# Side-chain changes in a minibinder for a DUF1320 protein

The site on this DUF1320 domain-containing protein from Geovibrionaceae posed a problem of mixed chemistry. Aromatic and aliphatic side chains lay among acidic and basic ones, so a binder had to cover greasy patches while accommodating charges of both signs. None of these binders was made or assayed: structures and outcomes alike were computed.

Target sequence: MLIDIYELQDCIQAEDYDAICRGDDAVAEESLESARAYVGLAAEKFGVEYDEEDPALRLAVKKWALAQMYIFAAEWETAERYKSECNEVLTPLAPSAETGGKIFSHTTPGSISWKGYY

Starting 65-residue minibinder: SERERRIARMLEVLLPMYLDMLELADTPEAKARVVRMARRAIRRAARRLGSDAAPRLIRRLERAA

The predicted pose of the binder on its target:
């Protein structure tokens, strides 16, 4: 059973959802699609079957989707917290600490090094 | 203005999220899927900003794929 935008709405204050989506659910739908892709790719790297009925994978998808939604709200600290929480949920599923470290150790160098520089 | 700077940063933060996804994508098919999703997201963000930067940012993403 796939996660839908109504399940995502239950994770967020209504005021935040309204400010992000502005009467159009496209941001939420795109955030869920991106989250499925991220978690699906991570699962593939781990050798784990992607399954949205798995509670851990389901939670990781929702956390990443919220991270992306809060980018559209310009709430960078909130978005980074959700991104970190997603990766924390995924880390125990990795087959080794080395694999998990490879996937999640990159979180800031590229992003932070973009501080106004292109 | 401060609001304009915050909104413009939306594009600068969004691109790295998709670059991270591209790094996980091991096949041409997976990379193409990530690029399609990124193009939609970058275009939406650019529309909100009233910015014409989307083609430039998409080209950077595509070069990384």
């Amino acid at each position: 059973m796939l996660i839908d935008i109504y399940e995502l709405q239950d994770c967020i204050q209504a005021e935040d959802y309204d400010a992000i989506c502005r009467g159009d659910d496209a941001v939420a739908e795109e955030s869920l699609e991106s989250a499925r892709a991220y978690v699906g790719l991570a699962a593939e790297k781990f050798g784990v079957e992607y399954d949205e009925e798995d509670p851990a994978l389901r939670l990781a998808v929702k956390k990443w989707a919220l991270a992306q939604m809060y980018i559209f709200a310009a709430e960078w600290e909130t978005a980074e917290r959700y991104k970190s929480e997603c990766n924390e949920v995924l880390t125990p599923l990795a087959p080794s600490a080395e694999t998990g470290g490879k996937i999640f150790s990159h979180t800031t160098p590229g992003s932070i090094s973009w501080k106004g520089y292109y | 203005s401060e609001r304009e700077r915050r909104i413009a940063r939306m594009l600068e933060v969004l691109l790295p999220m998709y670059l991270d996804m591209l790094e996980l994508a091991d096949t041409p098919e997976a990379k193409a899927r990530v690029v399609r999703m990124a193009r939609r997201a970058i275009r939406r963000a650019a529309r909100r900003l009233g910015s014409d930067a989307a083609p430039r940012l998409i080209r950077r993403l595509e070069r990384a794929a």

Each trial changed two binder residues in the incumbent, the best design up to that point.

## Trial 1: A to L at position 25, R to D at position 48

With A to L at position 25 and R to D at position 48, predicted binding deteriorated sharply. Binder loop residue A25 had touched target L41, while R48, in helix 2, had lain against target R22 and F72 and hydrogen-bonded to the I20 backbone. The variant could not be placed reliably, leaving no new contacts to interpret.

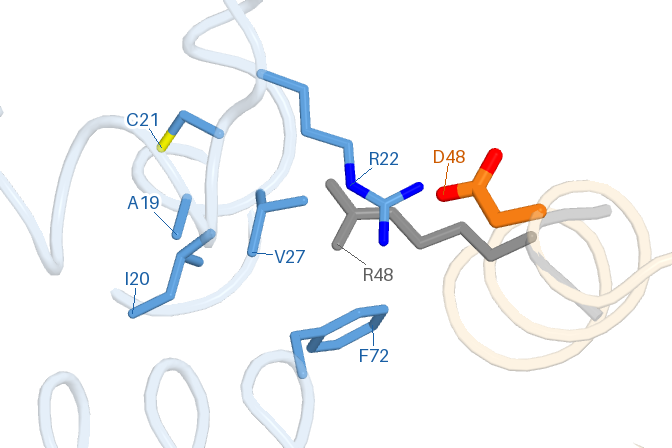
R to D at position 48, overlaid on the earlier pose near target I20, R22 and F72, with the old side chain gray, the new orange and target residues blue. Dashes in these pictures mark polar contacts in a single prediction; a bond that most other predictions lack is treated as absent in the text.

## Trial 2: R to Q at position 44, R to L at position 60

With R to Q at position 44 and R to L at position 60 introduced, modelled affinity fell. Binder Q44 still touched target V27 and F72 but lacked arginine's salt bridge to E30, which binder R40 took up. In helix 3, L60 reached target Y117 as well as W114. Neither change could be blamed alone.

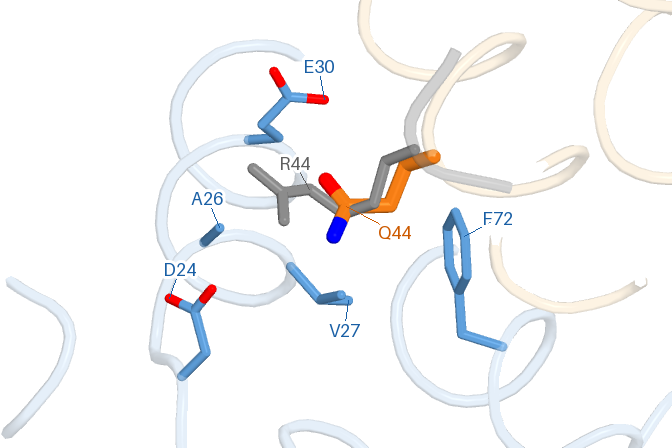
R to Q at position 44, beside target V27, E30 and F72.

## Trial 3: S to F at position 51, R to V at position 60

S to F at position 51 with R to V at position 60 was a predicted improvement and became the incumbent. Binder loop residue F51 met target Y118, where serine had made no lasting contact, and V60 added target Y117 to the existing W114 contact. More nonpolar cover for these aromatic rings may have helped, through either change.

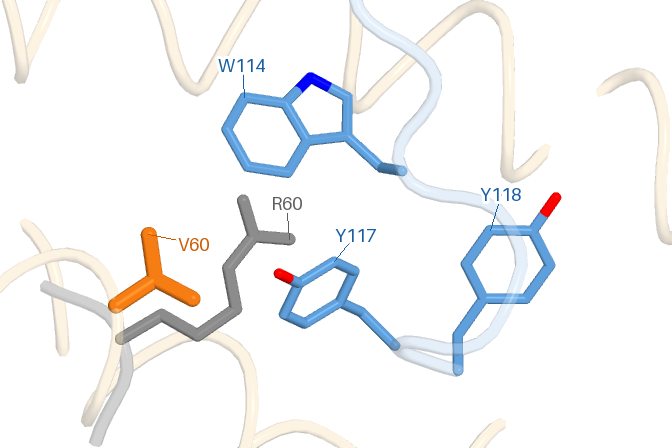
R to V at position 60, beside target W114, Y117 and Y118.

## Trial 4: R to K at position 6, A to F at position 45

R to K at position 6 with A to F at position 45 was predicted to bind more loosely than the incumbent. In helix 1, K6 rested on target W76, which arginine had only grazed. In helix 2, F45 pressed against target I71 and F72, where alanine had just brushed F72. The ring may have been too bulky there, although its effect was not isolated.

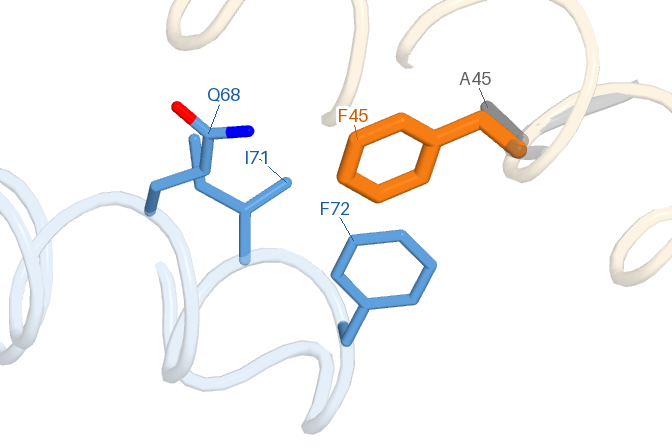
A to F at position 45, beside target Q68, I71 and F72.

## Trial 5: L to A at position 11, Y to R at position 18

The variant with L to A at position 11 and Y to R at position 18 was expected to associate less readily than the incumbent. Binder A11 kept target W114 but lost Y118. Binder R18 preserved tyrosine's hydrogen bonds to target S34 and Q68 but not its packing against S34. Both changes thinned the packing of helix 1, a plausible cost.

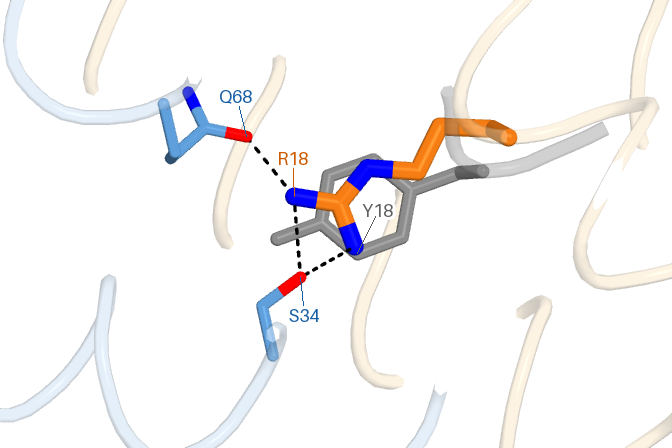
Y to R at position 18, beside target S34 and Q68.

## Trial 6: M to A at position 10, R to Q at position 48

After M to A at position 10 and R to Q at position 48, the modelled interaction gained strength, and both changes were carried forward. Binder A10 kept target I71 and released W76, while nearby binder R6 gained a salt bridge to target E75. Binder Q48 gave up target F72 but kept the hydrogen bond to the I20 backbone, without placing a positive charge beside R22. Relief of that repulsion may have contributed.

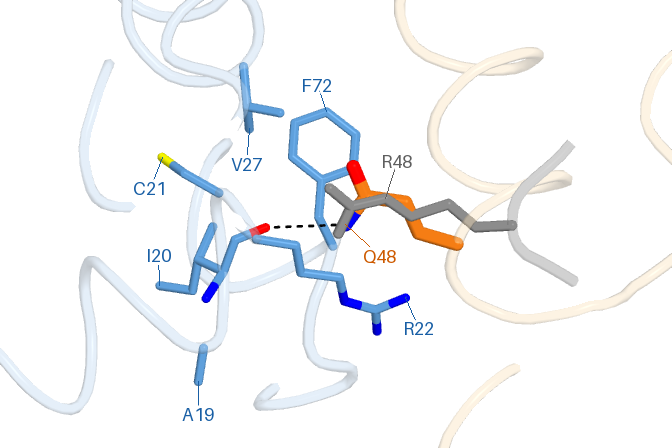
R to Q at position 48, beside target I20, R22 and F72.

## Trial 7: E to L at position 4, M to F at position 17

Computed binding deteriorated greatly with E to L at position 4 and M to F at position 17. Binder position 4 touched target Y118 either way. Binder M17 had fitted among target W64, A67, Q68 and K83; phenylalanine traded Q68 for I71, and binder R6 and A10 lost contacts. A rigid ring in place of a flexible chain may have unseated helix 1.

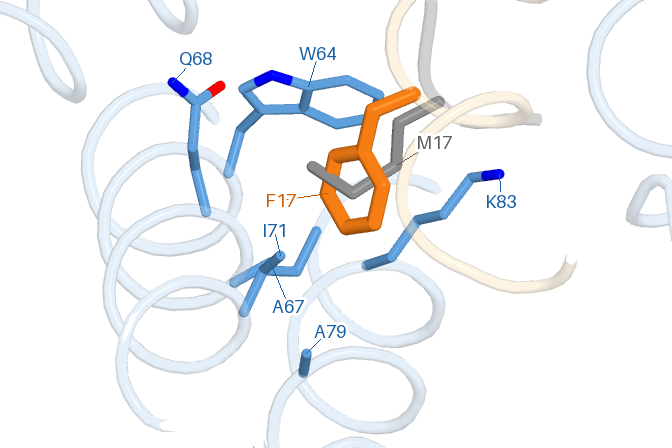
M to F at position 17, among target W64, A67, Q68, I71 and K83.

## Trial 8: R to V at position 6, L to V at position 15

With R to V at position 6 and L to V at position 15 introduced, predicted affinity held steady, and the incumbent stayed. Binder V6 lost arginine's bonds to target A74 and E75, and V15 let go of target W114. New salt bridges from binder R9 and D20 to target E77 and K83, respectively, may have compensated.

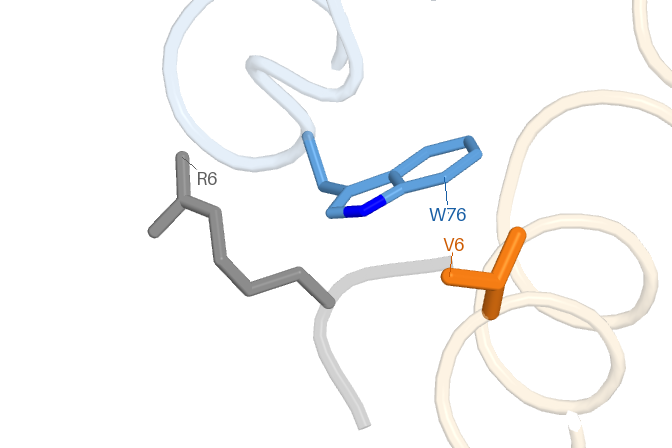
R to V at position 6 near target W76, with the old binder overlaid on the new pose.

## Trial 9: E to F at position 4, L to S at position 15

E to F at position 4 with L to S at position 15 was a predicted impairment. Binder F4 lost glutamate's contact with target Y118, and S15 hydrogen-bonded to target W114 where leucine had packed. Binder R6 also lost its bonds to target A74 and E75. Similar losses had been tolerated in trial 8, so the contacts did not clearly explain this result.

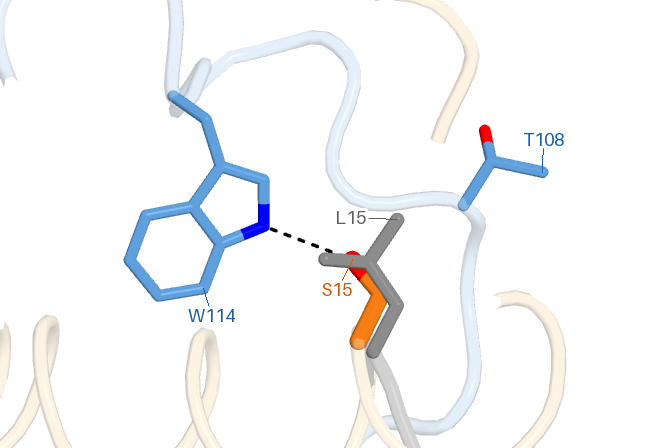
L to S at position 15, beside target T108 and W114.

## Trial 10: A to G at position 38, F to S at position 51

A to G at position 38 with F to S at position 51 was predicted to bind more tightly and became the incumbent. Binder position 38, in helix 2, had no lasting target contact before or after, and restoring S51 gave up target Y118. Elsewhere, binder A10, L14 and P16 gained target A74, Q68 and W114, respectively. The binder may have settled differently, since local contacts offered no explanation.

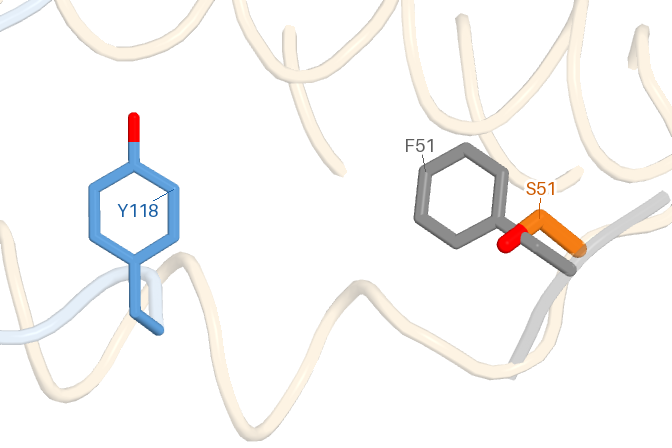
F to S at position 51, with target Y118.

## Trial 11: R to K at position 40, R to Q at position 44

The variant with R to K at position 40 and R to Q at position 44 was expected to associate about as readily as the incumbent, which was retained. Both positions lost their salt bridges to the target's E30 and E33 patch. Binder K40 still touched target E30, and Q44 hydrogen-bonded to it, suggesting that polar contact could suffice.

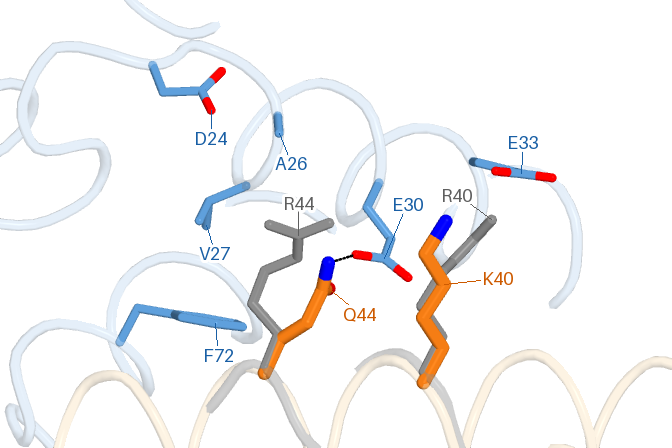
R to K at position 40 and R to Q at position 44, beside target E30, E33 and F72.

## Trial 12: L to Y at position 19, R to M at position 44

With L to Y at position 19 and R to M at position 44, the modelled interaction lost strength. Binder Y19 abandoned leucine's contacts with target W114 and Y117. Binder M44 added packing against target A26 and V27 but could not form the salt bridge to E30. Either loss could have mattered.

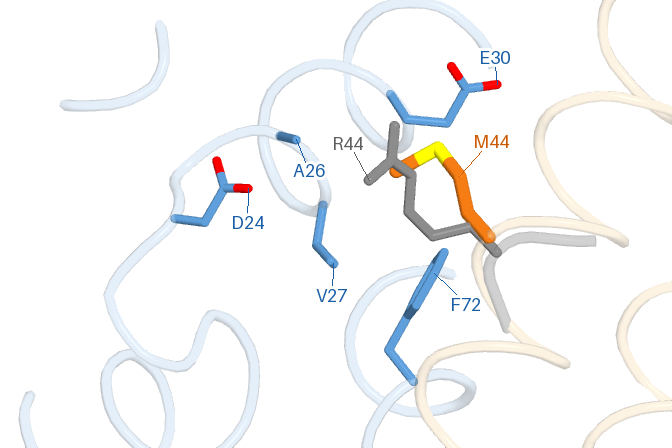
R to M at position 44, beside target A26, V27, E30 and F72.

## Trial 13: R to P at position 6, Q to V at position 48

Predicted binding held steady with R to P at position 6 and Q to V at position 48, and neither was kept. Binder P6 shed arginine's bonds to target A74, E75 and E77. Binder V48 retained packing against target F72 but none of glutamine's hydrogen bonds. These polar contacts appeared dispensable.

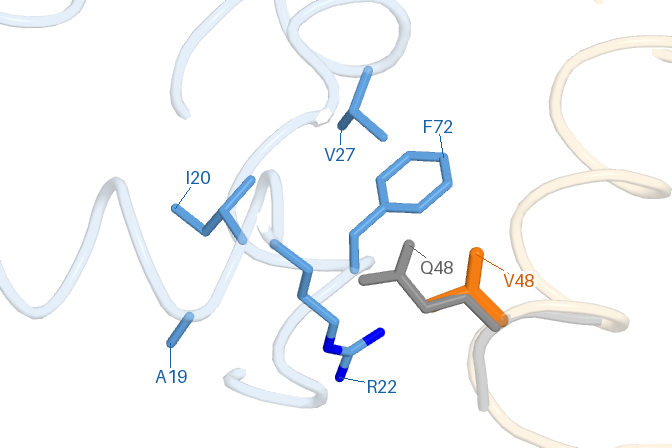
Q to V at position 48, beside target I20, R22 and F72.

## Trial 14: R to E at position 9, D to N at position 26

With R to E at position 9 and D to N at position 26 introduced, computed affinity was about the same, leaving the incumbent in place. Binder E9 lay against target W76, as arginine had, and added a hydrogen bond to it. Binder loop residue N26 lost the salt bridge to target K45. The effects may have been small or offsetting.

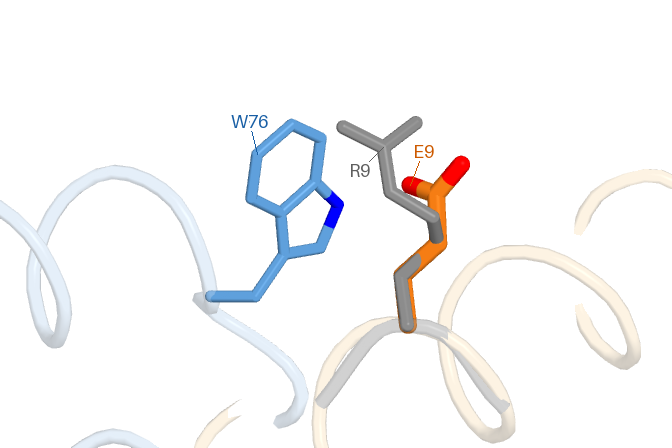
R to E at position 9, beside target W76.

## Trial 15: A to G at position 25, L to R at position 49

A to G at position 25 with L to R at position 49 was a large predicted impairment. Binder position 25 only skimmed target L41 in either form. In helix 2, L49 had rested on target A74, whereas arginine moved to F72 and bonded to its backbone. Charge in a nonpolar spot, or a loop loosened by glycine, could have been responsible.

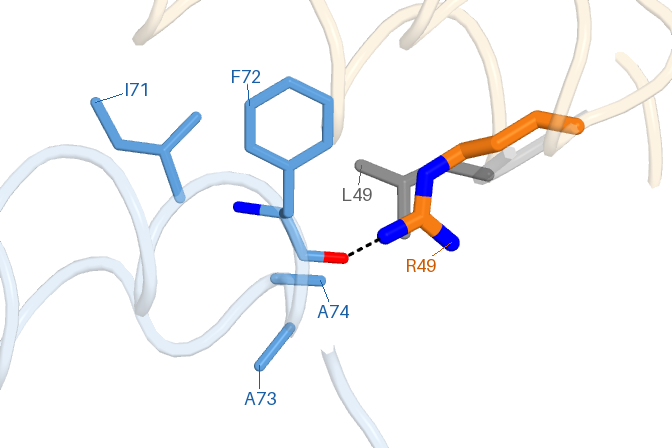
L to R at position 49, beside target F72 and A74.

## Trial 16: R to H at position 6, A to W at position 45

R to H at position 6 with A to W at position 45 was predicted to bind far more loosely than the incumbent. Binder H6 exchanged arginine's bonds for a hydrogen bond to target W76. Binder W45 spread beyond target F72 onto I71 and W76, while binder A10 and L14 lost contacts. Because position 6 had tolerated valine and proline, crowding at 45 seemed the likelier cause, echoing trial 4.

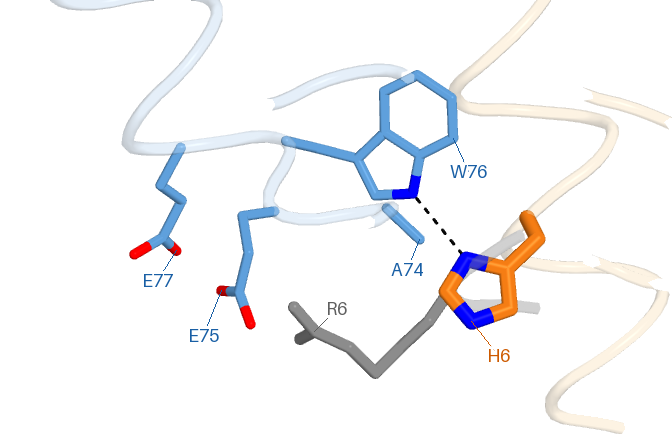
R to H at position 6, beside target A74, E75, W76 and E77.

## Trial 17: P to S at position 16, D to E at position 26

The variant with P to S at position 16 and D to E at position 26 was expected to associate about as readily as the incumbent and was not adopted. Binder S16 swapped proline's packing against target W114 for a hydrogen bond to K83. Binder E26 conserved both the negative charge and the salt bridge to target K45.

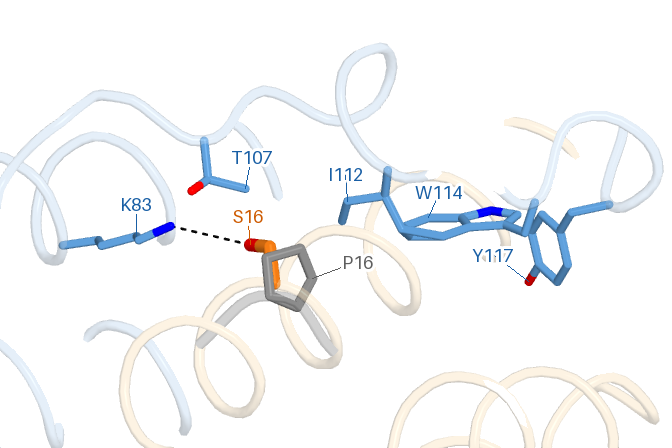
P to S at position 16, beside target K83 and W114.

## Trial 18: M to Q at position 17, D to R at position 20

After M to Q at position 17 and D to R at position 20, the modelled interaction lost much of its strength. Binder Q17 hydrogen-bonded to target Q68 and K83 but lost methionine's packing against A67 and Q68. Binder R20 left the salt bridge with target K83 for the K102 and I103 backbone. The added hydrogen bonds apparently could not replace nonpolar fit and charge pairing.

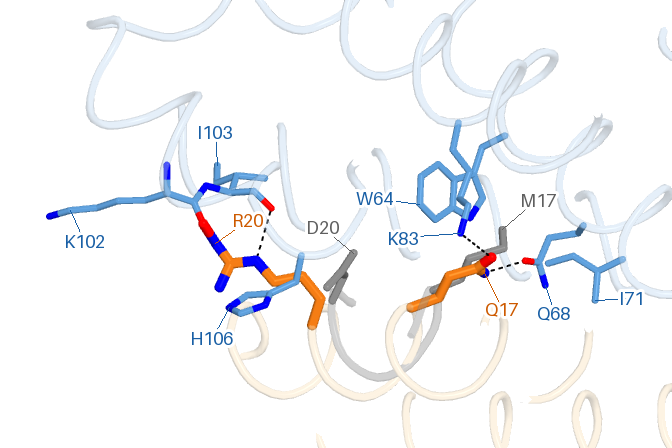
M to Q at position 17 and D to R at position 20, among target W64, Q68, K83, K102 and I103.

## The overall best design

The trial 10 design finished best, with predicted binding far better than that of the start. It carried M to A at position 10, A to G at position 38, R to Q at position 48 and R to V at position 60.

Final sequence: SERERRIARALEVLLPMYLDMLELADTPEAKARVVRMGRRAIRRAARQLGSDAAPRLIRVLERAA

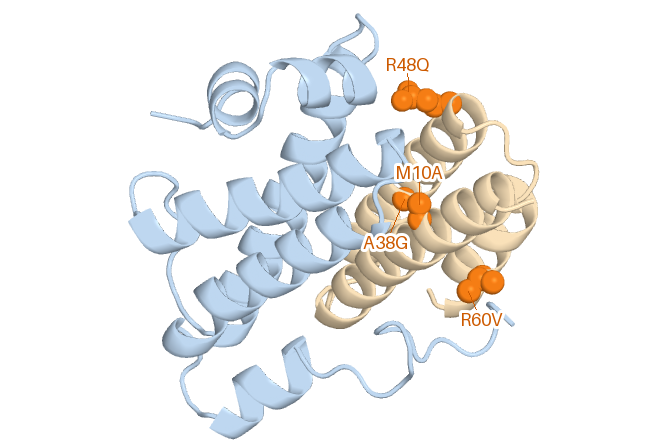
The whole final complex, with the target pale blue, the binder pale orange and side chains that differ from the start as orange spheres.

## What this target wants from a binder

The predictions favored a largely nonpolar face on helix 1, although paired changes left each residue's role an inference. That face placed flexible M17 against target W64 and A67, aromatic Y18 against target S34 and Q68, and aliphatic L19 against target W114 and Y117, with acidic D20 beside target K83. Binder V13, L14, M21 and L24 also carried the modelled interface but were never varied.

On helix 2, the predictions favored a small residue at 45 against target F72, an uncharged one at 48 beside target R22, leucine at 49, and polar side chains at 40 and 44 facing target E30. Binder positions 6, 9, 16 and 26 tolerated some variety. The disfavored designs had bulky rings at 17 or 45, arginine at 18, 20 or 49, aspartate at 48, or a replacement for alanine at 25, and extra contacts alone did not ensure better predicted binding.